The target is a putative flagellar FlbD family protein from Bacillota, possibly one domain of it: MIKLTKFNSQTNKKGEFVLNAEIIETIEETPDTVITLTNGKKFIVEEAMDEIVRRVMKYRRALHQF

The starting design is a 92-residue helical minibinder: SAIRDLRGLVRVLTVAARPGYRVDARRVARAIDRVVGRVPPETELIEQARGLLRRTARELRAASSPRRIKEIVRRALLRAKSHLRAVIEANQ

The two are predicted to dock like this:
């Protein structure tokens, strides 16, 4: 699970949400960061692509330490 | 439709981004607000696109120089194209 932020959340609402990193199919930065899930669902997040990759790798590393 | 209205705004931003074109920032900001008011937030992607455009209109109203206005318009154009592409692809 990784924490991400929905693009352009209202100032009085946090757009933070937790995503199962294993269902991410693609991440495209063109220039906004678009995530496509394995079921075809798309949404845009505030994080840069490189930051998401770092979070996914941290998640995967934690799984393999068991 | 939301796609037609968003395409129309992409066209407005394309003209505003042309080299040598003088941008009336307040007029462009009003045009953005009118289109956003017509586009219902039917999906998360569309609401995210509406949010981008509202932010753009706010930045245009606050801009104090032609150079800053062009920066806002050019960045908004690239981002609006990205959002529109995501919306179109989600309908396929």

The site on the target combines strand residues (Lys6, Phe7, Asn12, Glu28, Val34, Lys42, Phe43, Ile44) with loop residues (Ser9, Gln10, Thr30, Pro31, Asp32). All structures and outcomes here come from computer prediction, with nothing measured at the bench. Each step alters the best design so far, called the template, and is judged against it. Changes are always in the binder, and target residues are marked as such.

## Step 1: Positions 44, 51 and 78

Problem: The starting design has no reliable placement on the target, so its contacts are unknown. What do Glu44→Asp, Gly51→Leu and Leu78→Arg do together?

Solution: The variant is predicted to bind worse and is dropped. It has no reliable placement either, so contacts cannot explain the result.

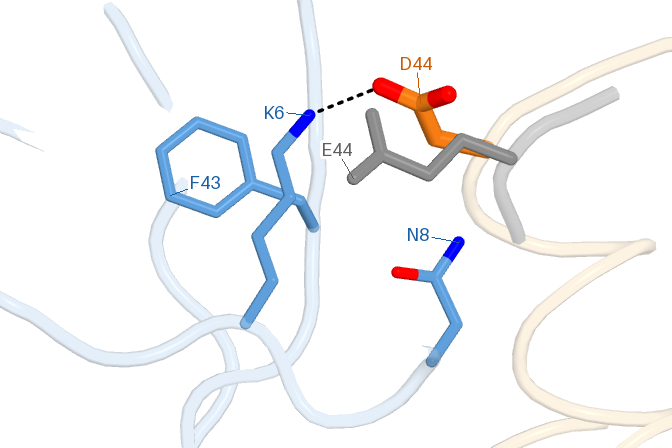
Glu44→Asp, with the old side chain in gray, the new one in orange, and target Lys6, Asn8 and Phe43 in blue. Each close-up shows one of several predicted models, with close polar atoms joined by dashes; only those that persist from model to model count as bonds in the text.

## Step 2: Methionine at 48

Problem: Gln48→Met replaces a polar amide in helix 3, with no known partners, by a nonpolar chain of similar length. Does that help?

Solution: No, it is predicted to bind worse, and Gln48 stays. The placement remains uncertain, leaving no interface to interpret.

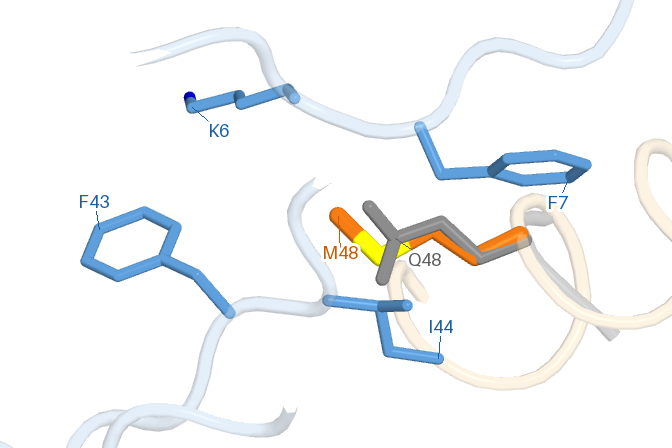
Gln48→Met beside target Lys6, Phe7, Phe43 and Ile44.

## Step 3: Leucine at 49

Problem: Next door, Ala49 also has no known partners. What comes of enlarging it with Ala49→Leu?

Solution: This design is predicted to bind better and becomes the template. It now takes a defined position, though Leu49 makes no consistent contact with the target. The benefit may be indirect, perhaps through firmer packing of the binder's helices.

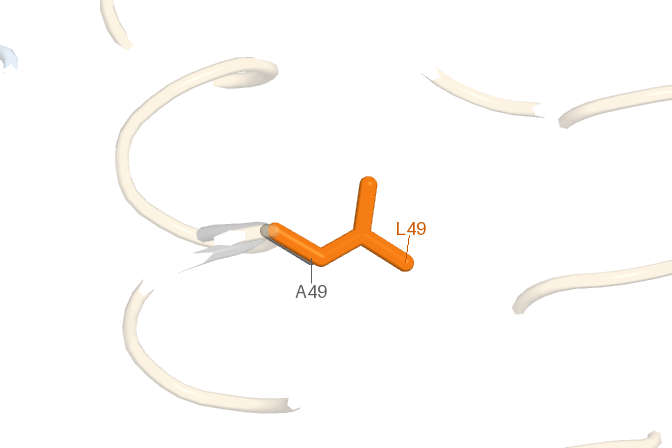
Ala49→Leu, with no target residue near enough to draw.

## Step 4: Asparagine at 83

Problem: His83, in helix 4, rests against target Phe7, Asp32 and Ile44, and hydrogen-bonds to that aspartate. How does His83→Asn fare?

Solution: It is predicted to bind far better and is carried forward. Asn83 has no lasting contact, but the binder repositions. Glu44 and Gln48 now meet target Phe43, Leu45 meets target Val34, and Ser82 gives up a hydrogen bond to target Thr30. The histidine probably held the binder in an arrangement that kept helix 3 from settling onto the strands.

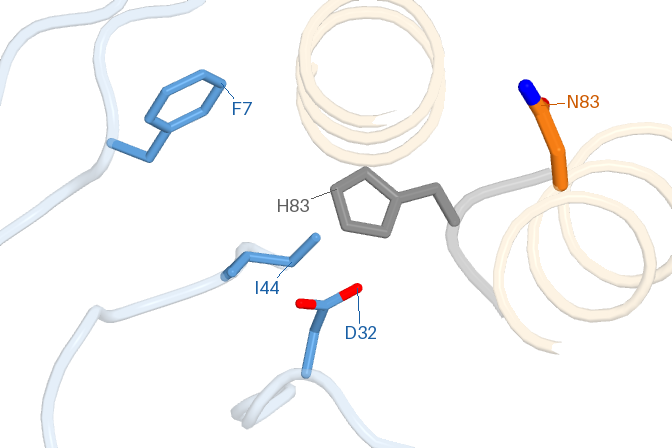
His83→Asn with target Phe7, Asp32 and Ile44.

## Step 5: Tryptophan at 48

Problem: Gln48 now hydrogen-bonds to the backbone of target Phe7 and Ile44 and lies against target Phe43 and Ile44. Does Gln48→Trp suit these surroundings?

Solution: The variant is predicted to bind far worse and is discarded. It no longer docks reliably. A glutamine amide can both donate and accept hydrogen bonds, and the bulky indole likely cannot reproduce that pairing with the backbone.

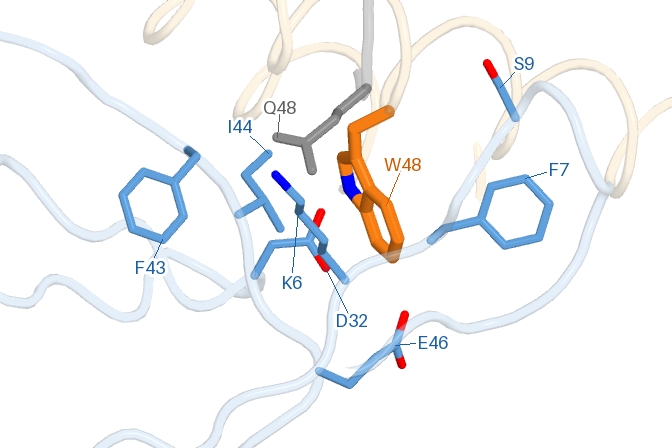
Gln48→Trp among target residues including Phe7, Phe43 and Ile44.

## Step 6: Positions 47, 75 and 86

Problem: Glu47 in helix 3 hydrogen-bonds to target Ser9. In helix 4, Arg75 grazes target Pro31 and Ala86 has no regular partner. What follows from Glu47→Asp, Arg75→His and Ala86→Trp?

Solution: The combination is predicted to bind far worse, so the template stands. Asp47 loses the serine, His75 still grazes the proline, and Trp86 lies on target Val34. Arg79 and Ser82 gain contacts with target Pro31 and Thr30, while Leu45 leaves target Val34 and Phe43, and Leu49 leaves target Ile44. Trading strand packing for loop contacts may be the cost, though no single change can be blamed.

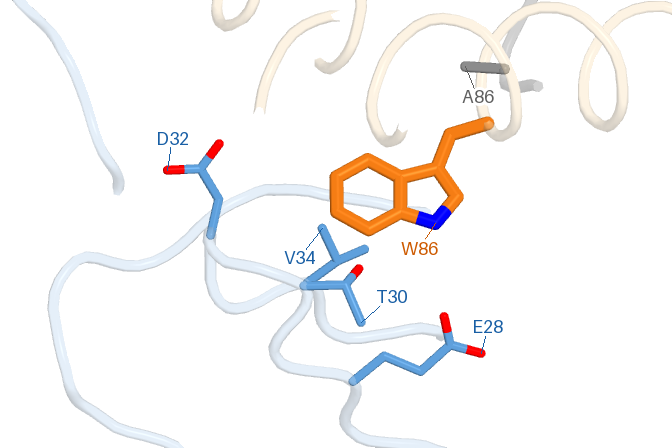
Ala86→Trp with target Glu28, Thr30, Asp32 and Val34.

## Step 7: Tryptophan at 86

Problem: Ala86 has no dependable contact to lose. What does Ala86→Trp do alone?

Solution: Predicted to bind far worse, this variant is set aside too. Trp86 leans on target Lys42, and Glu89 loses its salt bridge to that lysine. The ring may displace the charge pair, but that alone need not explain so large a drop.

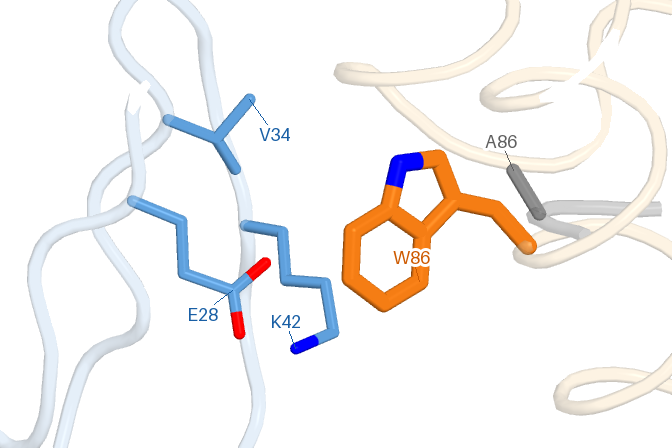
Ala86→Trp near target Glu28, Val34 and Lys42.

## Step 8: Proline at 79

Problem: Arg79, in helix 4, sits against target Asp32 and forms a salt bridge with it. What is the effect of Arg79→Pro?

Solution: With proline the design is predicted to bind far worse, and Arg79 is retained. No trustworthy placement remains. Proline removes the positive charge and lacks the backbone NH that a helix uses, and either could be responsible.

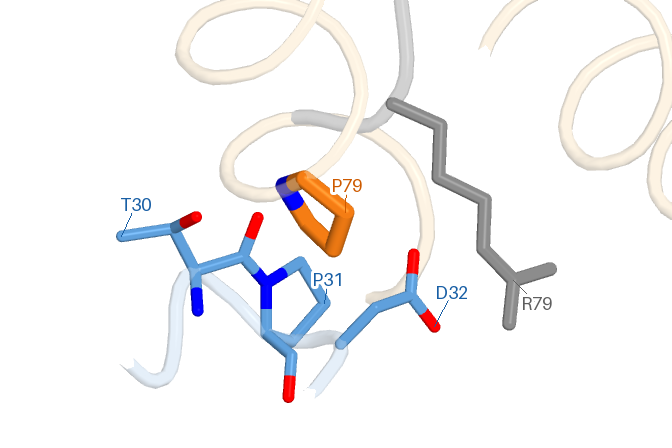
Arg79→Pro, laid onto the template's pose, with target Thr30, Pro31 and Asp32.

## Step 9: Isoleucine at 49

Problem: In the current template, Leu49 nestles against target Ile44. Leu49→Ile keeps the same atoms and moves the branch. Does it matter?

Solution: Greatly: the variant is predicted to bind far worse, and leucine stays. Ile49 only brushes target Ile44. Glu44 and Leu45 come off target Phe43, Leu45 also leaves target Val34, and Ser82 engages target Thr30. Branching next to the backbone probably seats helix 3 less well on the strands.

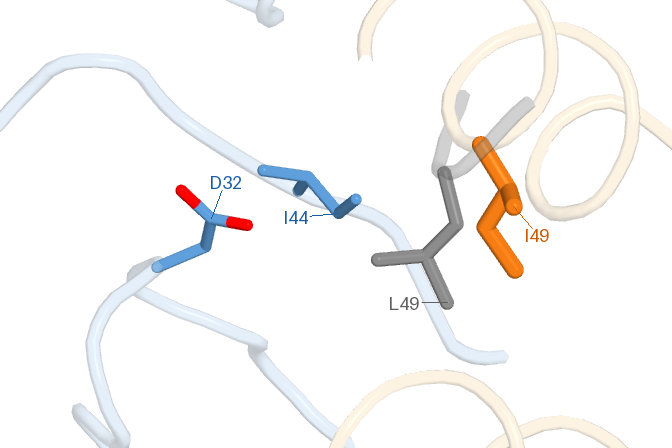
Leu49→Ile with target Asp32 and Ile44.

## Step 10: Positions 51, 52 and 55

Problem: Along helix 3, Gly51 skims target Phe7 and Ser9, Leu52 presses on target Phe7 and Ile44, and Arg55 contacts target Phe7 and hydrogen-bonds to target Asn12. What about Gly51→Lys, Leu52→Phe and Arg55→Leu?

Solution: The result is predicted to bind far worse and is not kept. Its docking becomes uncertain. Added bulk around target Phe7 is a plausible cause, but the changes cannot be separated.

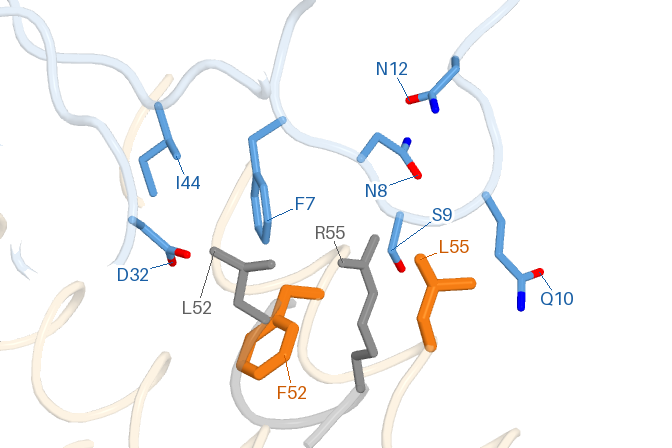
Leu52→Phe and Arg55→Leu amid target residues including Phe7, Ser9, Asn12 and Ile44.

## Step 11: Positions 15, 47 and 83

Problem: Neither Val15, in helix 1, nor Asn83 keeps contact with the target, while Glu47 bonds to target Ser9. Where do Val15→Arg, Glu47→Asp and Asn83→Leu lead?

Solution: They give a design that is predicted to bind better, and all three enter the template. Arg15 and Leu83 stay clear of the target. Asp47 keeps the hydrogen bond to target Ser9 and adds one involving backbone. The shorter acid may hold that loop more closely, but it did not in step 6, and the other changes may contribute indirectly.

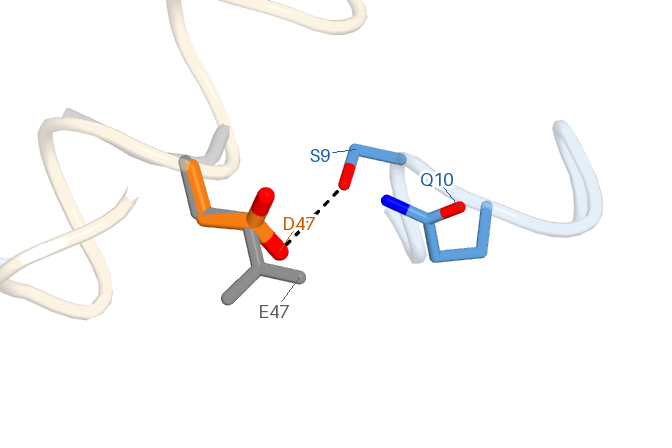
Glu47→Asp beside target Ser9 and Gln10.

## Step 12: Position 86 on the new template

Problem: Ala86 still lacks a regular partner. How does Ala86→Trp behave in this background?

Solution: This time the variant is predicted to bind about as well as the template, which is retained. Trp86 again meets target Lys42 at the expense of Glu89's salt bridge, while Glu44 gains one to target Lys41. Evidently the cost depends on the background, and the contacts do not settle why.

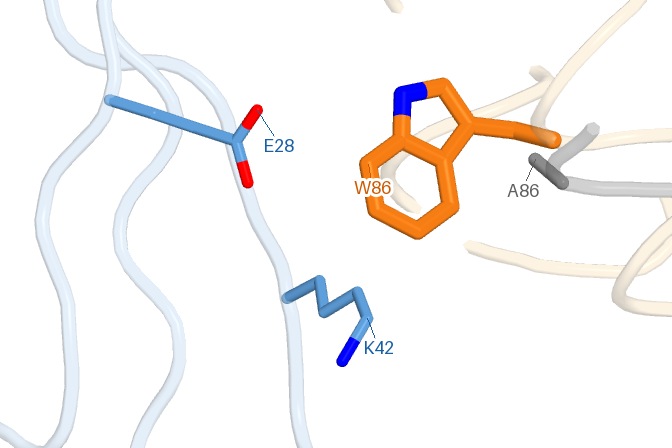
Ala86→Trp with target Glu28 and Lys42.

## Step 13: Positions 31, 75 and 86

Problem: Ala31, in helix 2, and Ala86 make no persistent contact, and Arg75 just reaches target Pro31. What happens with Ala31→Val, Arg75→His and Ala86→Trp?

Solution: Predicted binding hardly moves, and none is adopted. His75 keeps the light touch, Trp86 rests on target Lys42, Glu89's bridge breaks, and Arg55 leaves target Phe7. No new bridge appears, so the one in step 12 is probably not what makes tryptophan tolerable.

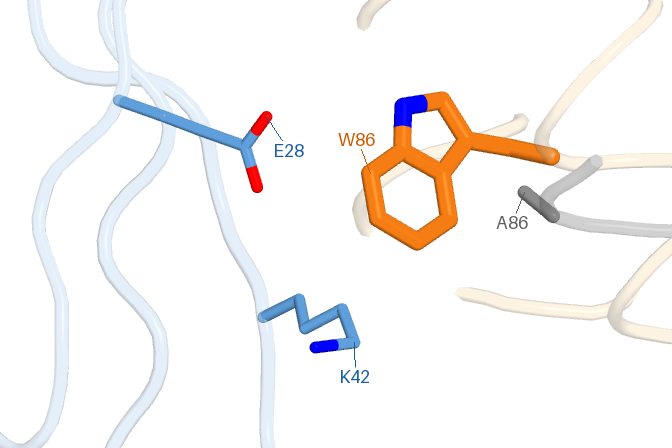
Ala86→Trp in this combination, near target Glu28 and Lys42.

## Step 14: Positions 31, 58 and 86

Problem: Arg58, in helix 3, lightly touches target Asn12. Does Arg58→Lys make a difference alongside Ala31→Val and Ala86→Trp, at those same partnerless alanines?

Solution: The design is predicted to bind much the same, so the template holds. Lys58 has no stable contact, and Trp86 repeats the exchange of salt bridges seen in step 12. These positions seem peripheral in this template.

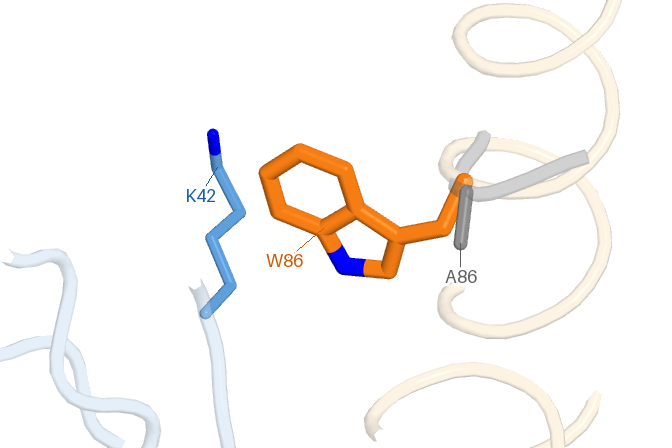
Ala86→Trp next to target Lys42.

## Step 15: Methionine at 48 revisited

Problem: Gln48 still bonds to the backbone of target Phe7 and Ile44 and lies against target Phe43 and Ile44. With the binder now docked, how does Gln48→Met do?

Solution: It is predicted to bind far worse and is rejected. Met48 touches target Lys6, Phe7, Phe43 and Ile44, but the hydrogen bonds vanish and Glu44 comes off target Phe43. Wider packing apparently cannot pay for covering polar backbone groups without partnering them.

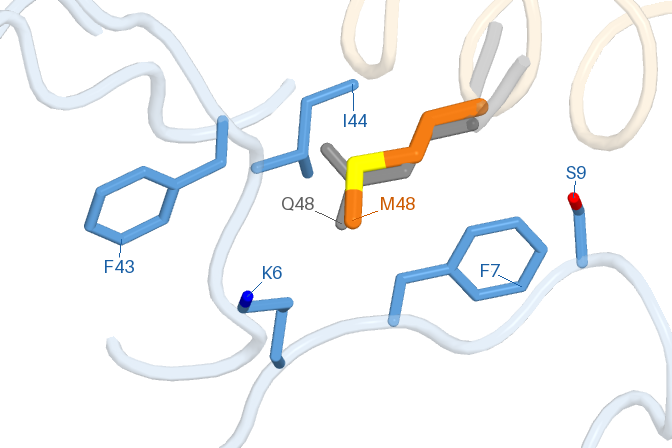
Gln48→Met with target Lys6, Phe7, Ser9, Phe43 and Ile44.

## Step 16: Valine at 31

Problem: Ala31 has no enduring contact with the target. What does Ala31→Val do by itself?

Solution: Predicted binding is essentially unchanged, and alanine stays. Val31 also misses the target, so its extra bulk likely has nothing at the interface to act on.

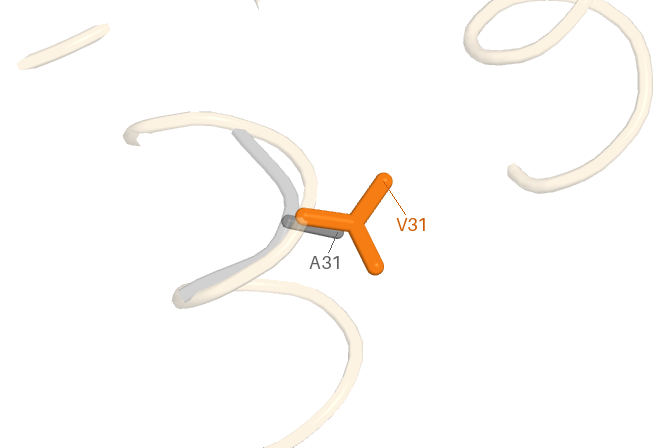
Ala31→Val, with no target residue close enough to show.

## Step 17: Lysine at 58

Problem: Arg58→Lys keeps the charge of a residue that grazes target Asn12 but shortens its reach. What is its effect alone?

Solution: The two designs are predicted to bind about equally, and the template is unchanged. Lys58 loses the glancing contact, which presumably contributes little.

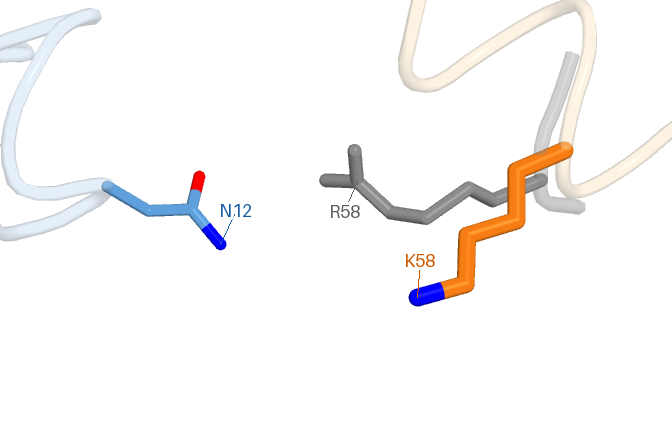
Arg58→Lys near target Asn12.

## Step 18: Tyrosine at 48

Problem: Gln48→Tyr offers both a ring and a hydroxyl where glutamine meets target Phe43 and bonds to the backbone of target Phe7 and Ile44. How does that pairing fare?

Solution: The variant is predicted to bind far worse, so glutamine remains. Tyr48 hydrogen-bonds to target Asp32 instead, lying against it and target Ile44, and the binder shifts. Helix 4 gains contacts with target Thr30 and Pro31, while Glu44, Leu45 and Leu49 lose target Phe43, Val34 and Ile44 respectively. Tyrosine is probably too long and rigid to replace the amide.

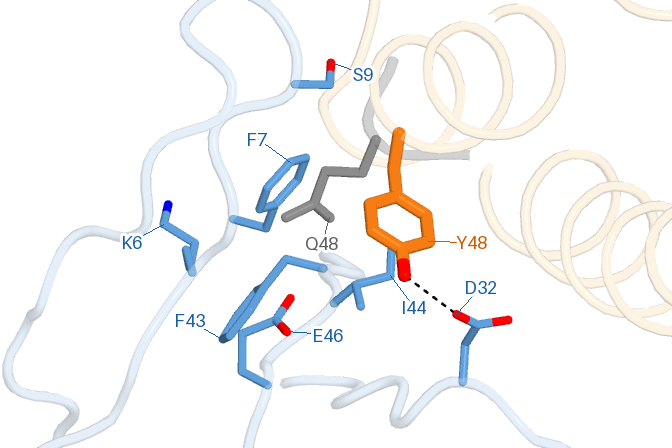
Gln48→Tyr among target residues including Phe7, Asp32, Phe43 and Ile44.

## The resulting design

The best design is that of step 11, carrying Val15→Arg, Glu47→Asp, Ala49→Leu and His83→Leu (by way of asparagine). It is predicted to bind far better than the start, with a confidently modelled interface.

Its sequence: SAIRDLRGLVRVLTRAARPGYRVDARRVARAIDRVVGRVPPETELIDQLRGLLRRTARELRAASSPRRIKEIVRRALLRAKSLLRAVIEANQ

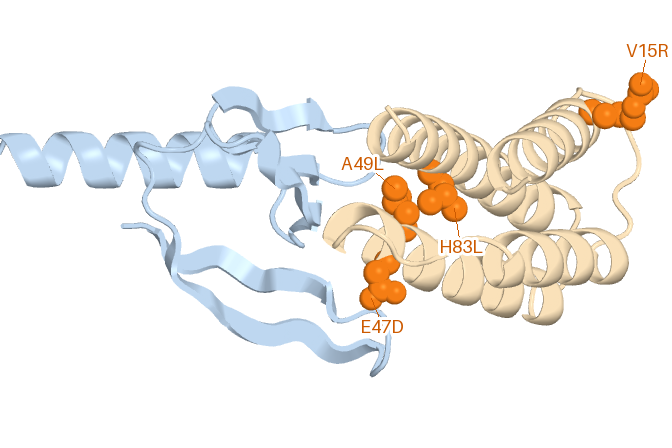
The final complex, with the target in pale blue, the binder in pale orange, and side chains that differ from the start as orange spheres.

## What does this target want?

The predictions favor helix 3 seated on the target's strands, with glutamine at 48 hydrogen-bonding to the backbone of target Phe7 and Ile44. Leucines surround it: Leu45 covers target Val34, Lys42, Phe43 and Ile44, while Leu49 and Leu52 close around target Ile44. Farther along, Arg55 rests on target Phe7.

At the rim, the favored design matches polar groups: Asp47 with target Ser9, the acids Glu44 and Glu89 with target Lys6 and Lys42, and Arg79 and Arg85 with target Asp32 and Glu28. Glu89's bridge appears dispensable in this design. Leu78 lies on target Pro31, and position 83 does better with a residue that stays off the target.

The predictions argue against methionine or aromatic rings at 48, isoleucine at 49, proline at 79 and histidine at 83. Tryptophan at 86 is neutral at best, and the conservative changes at 31 and 58 bring nothing. Contacts with the target's Thr30–Pro31 loop are consistently a poor trade when helix 3 gives up its hold on the strands.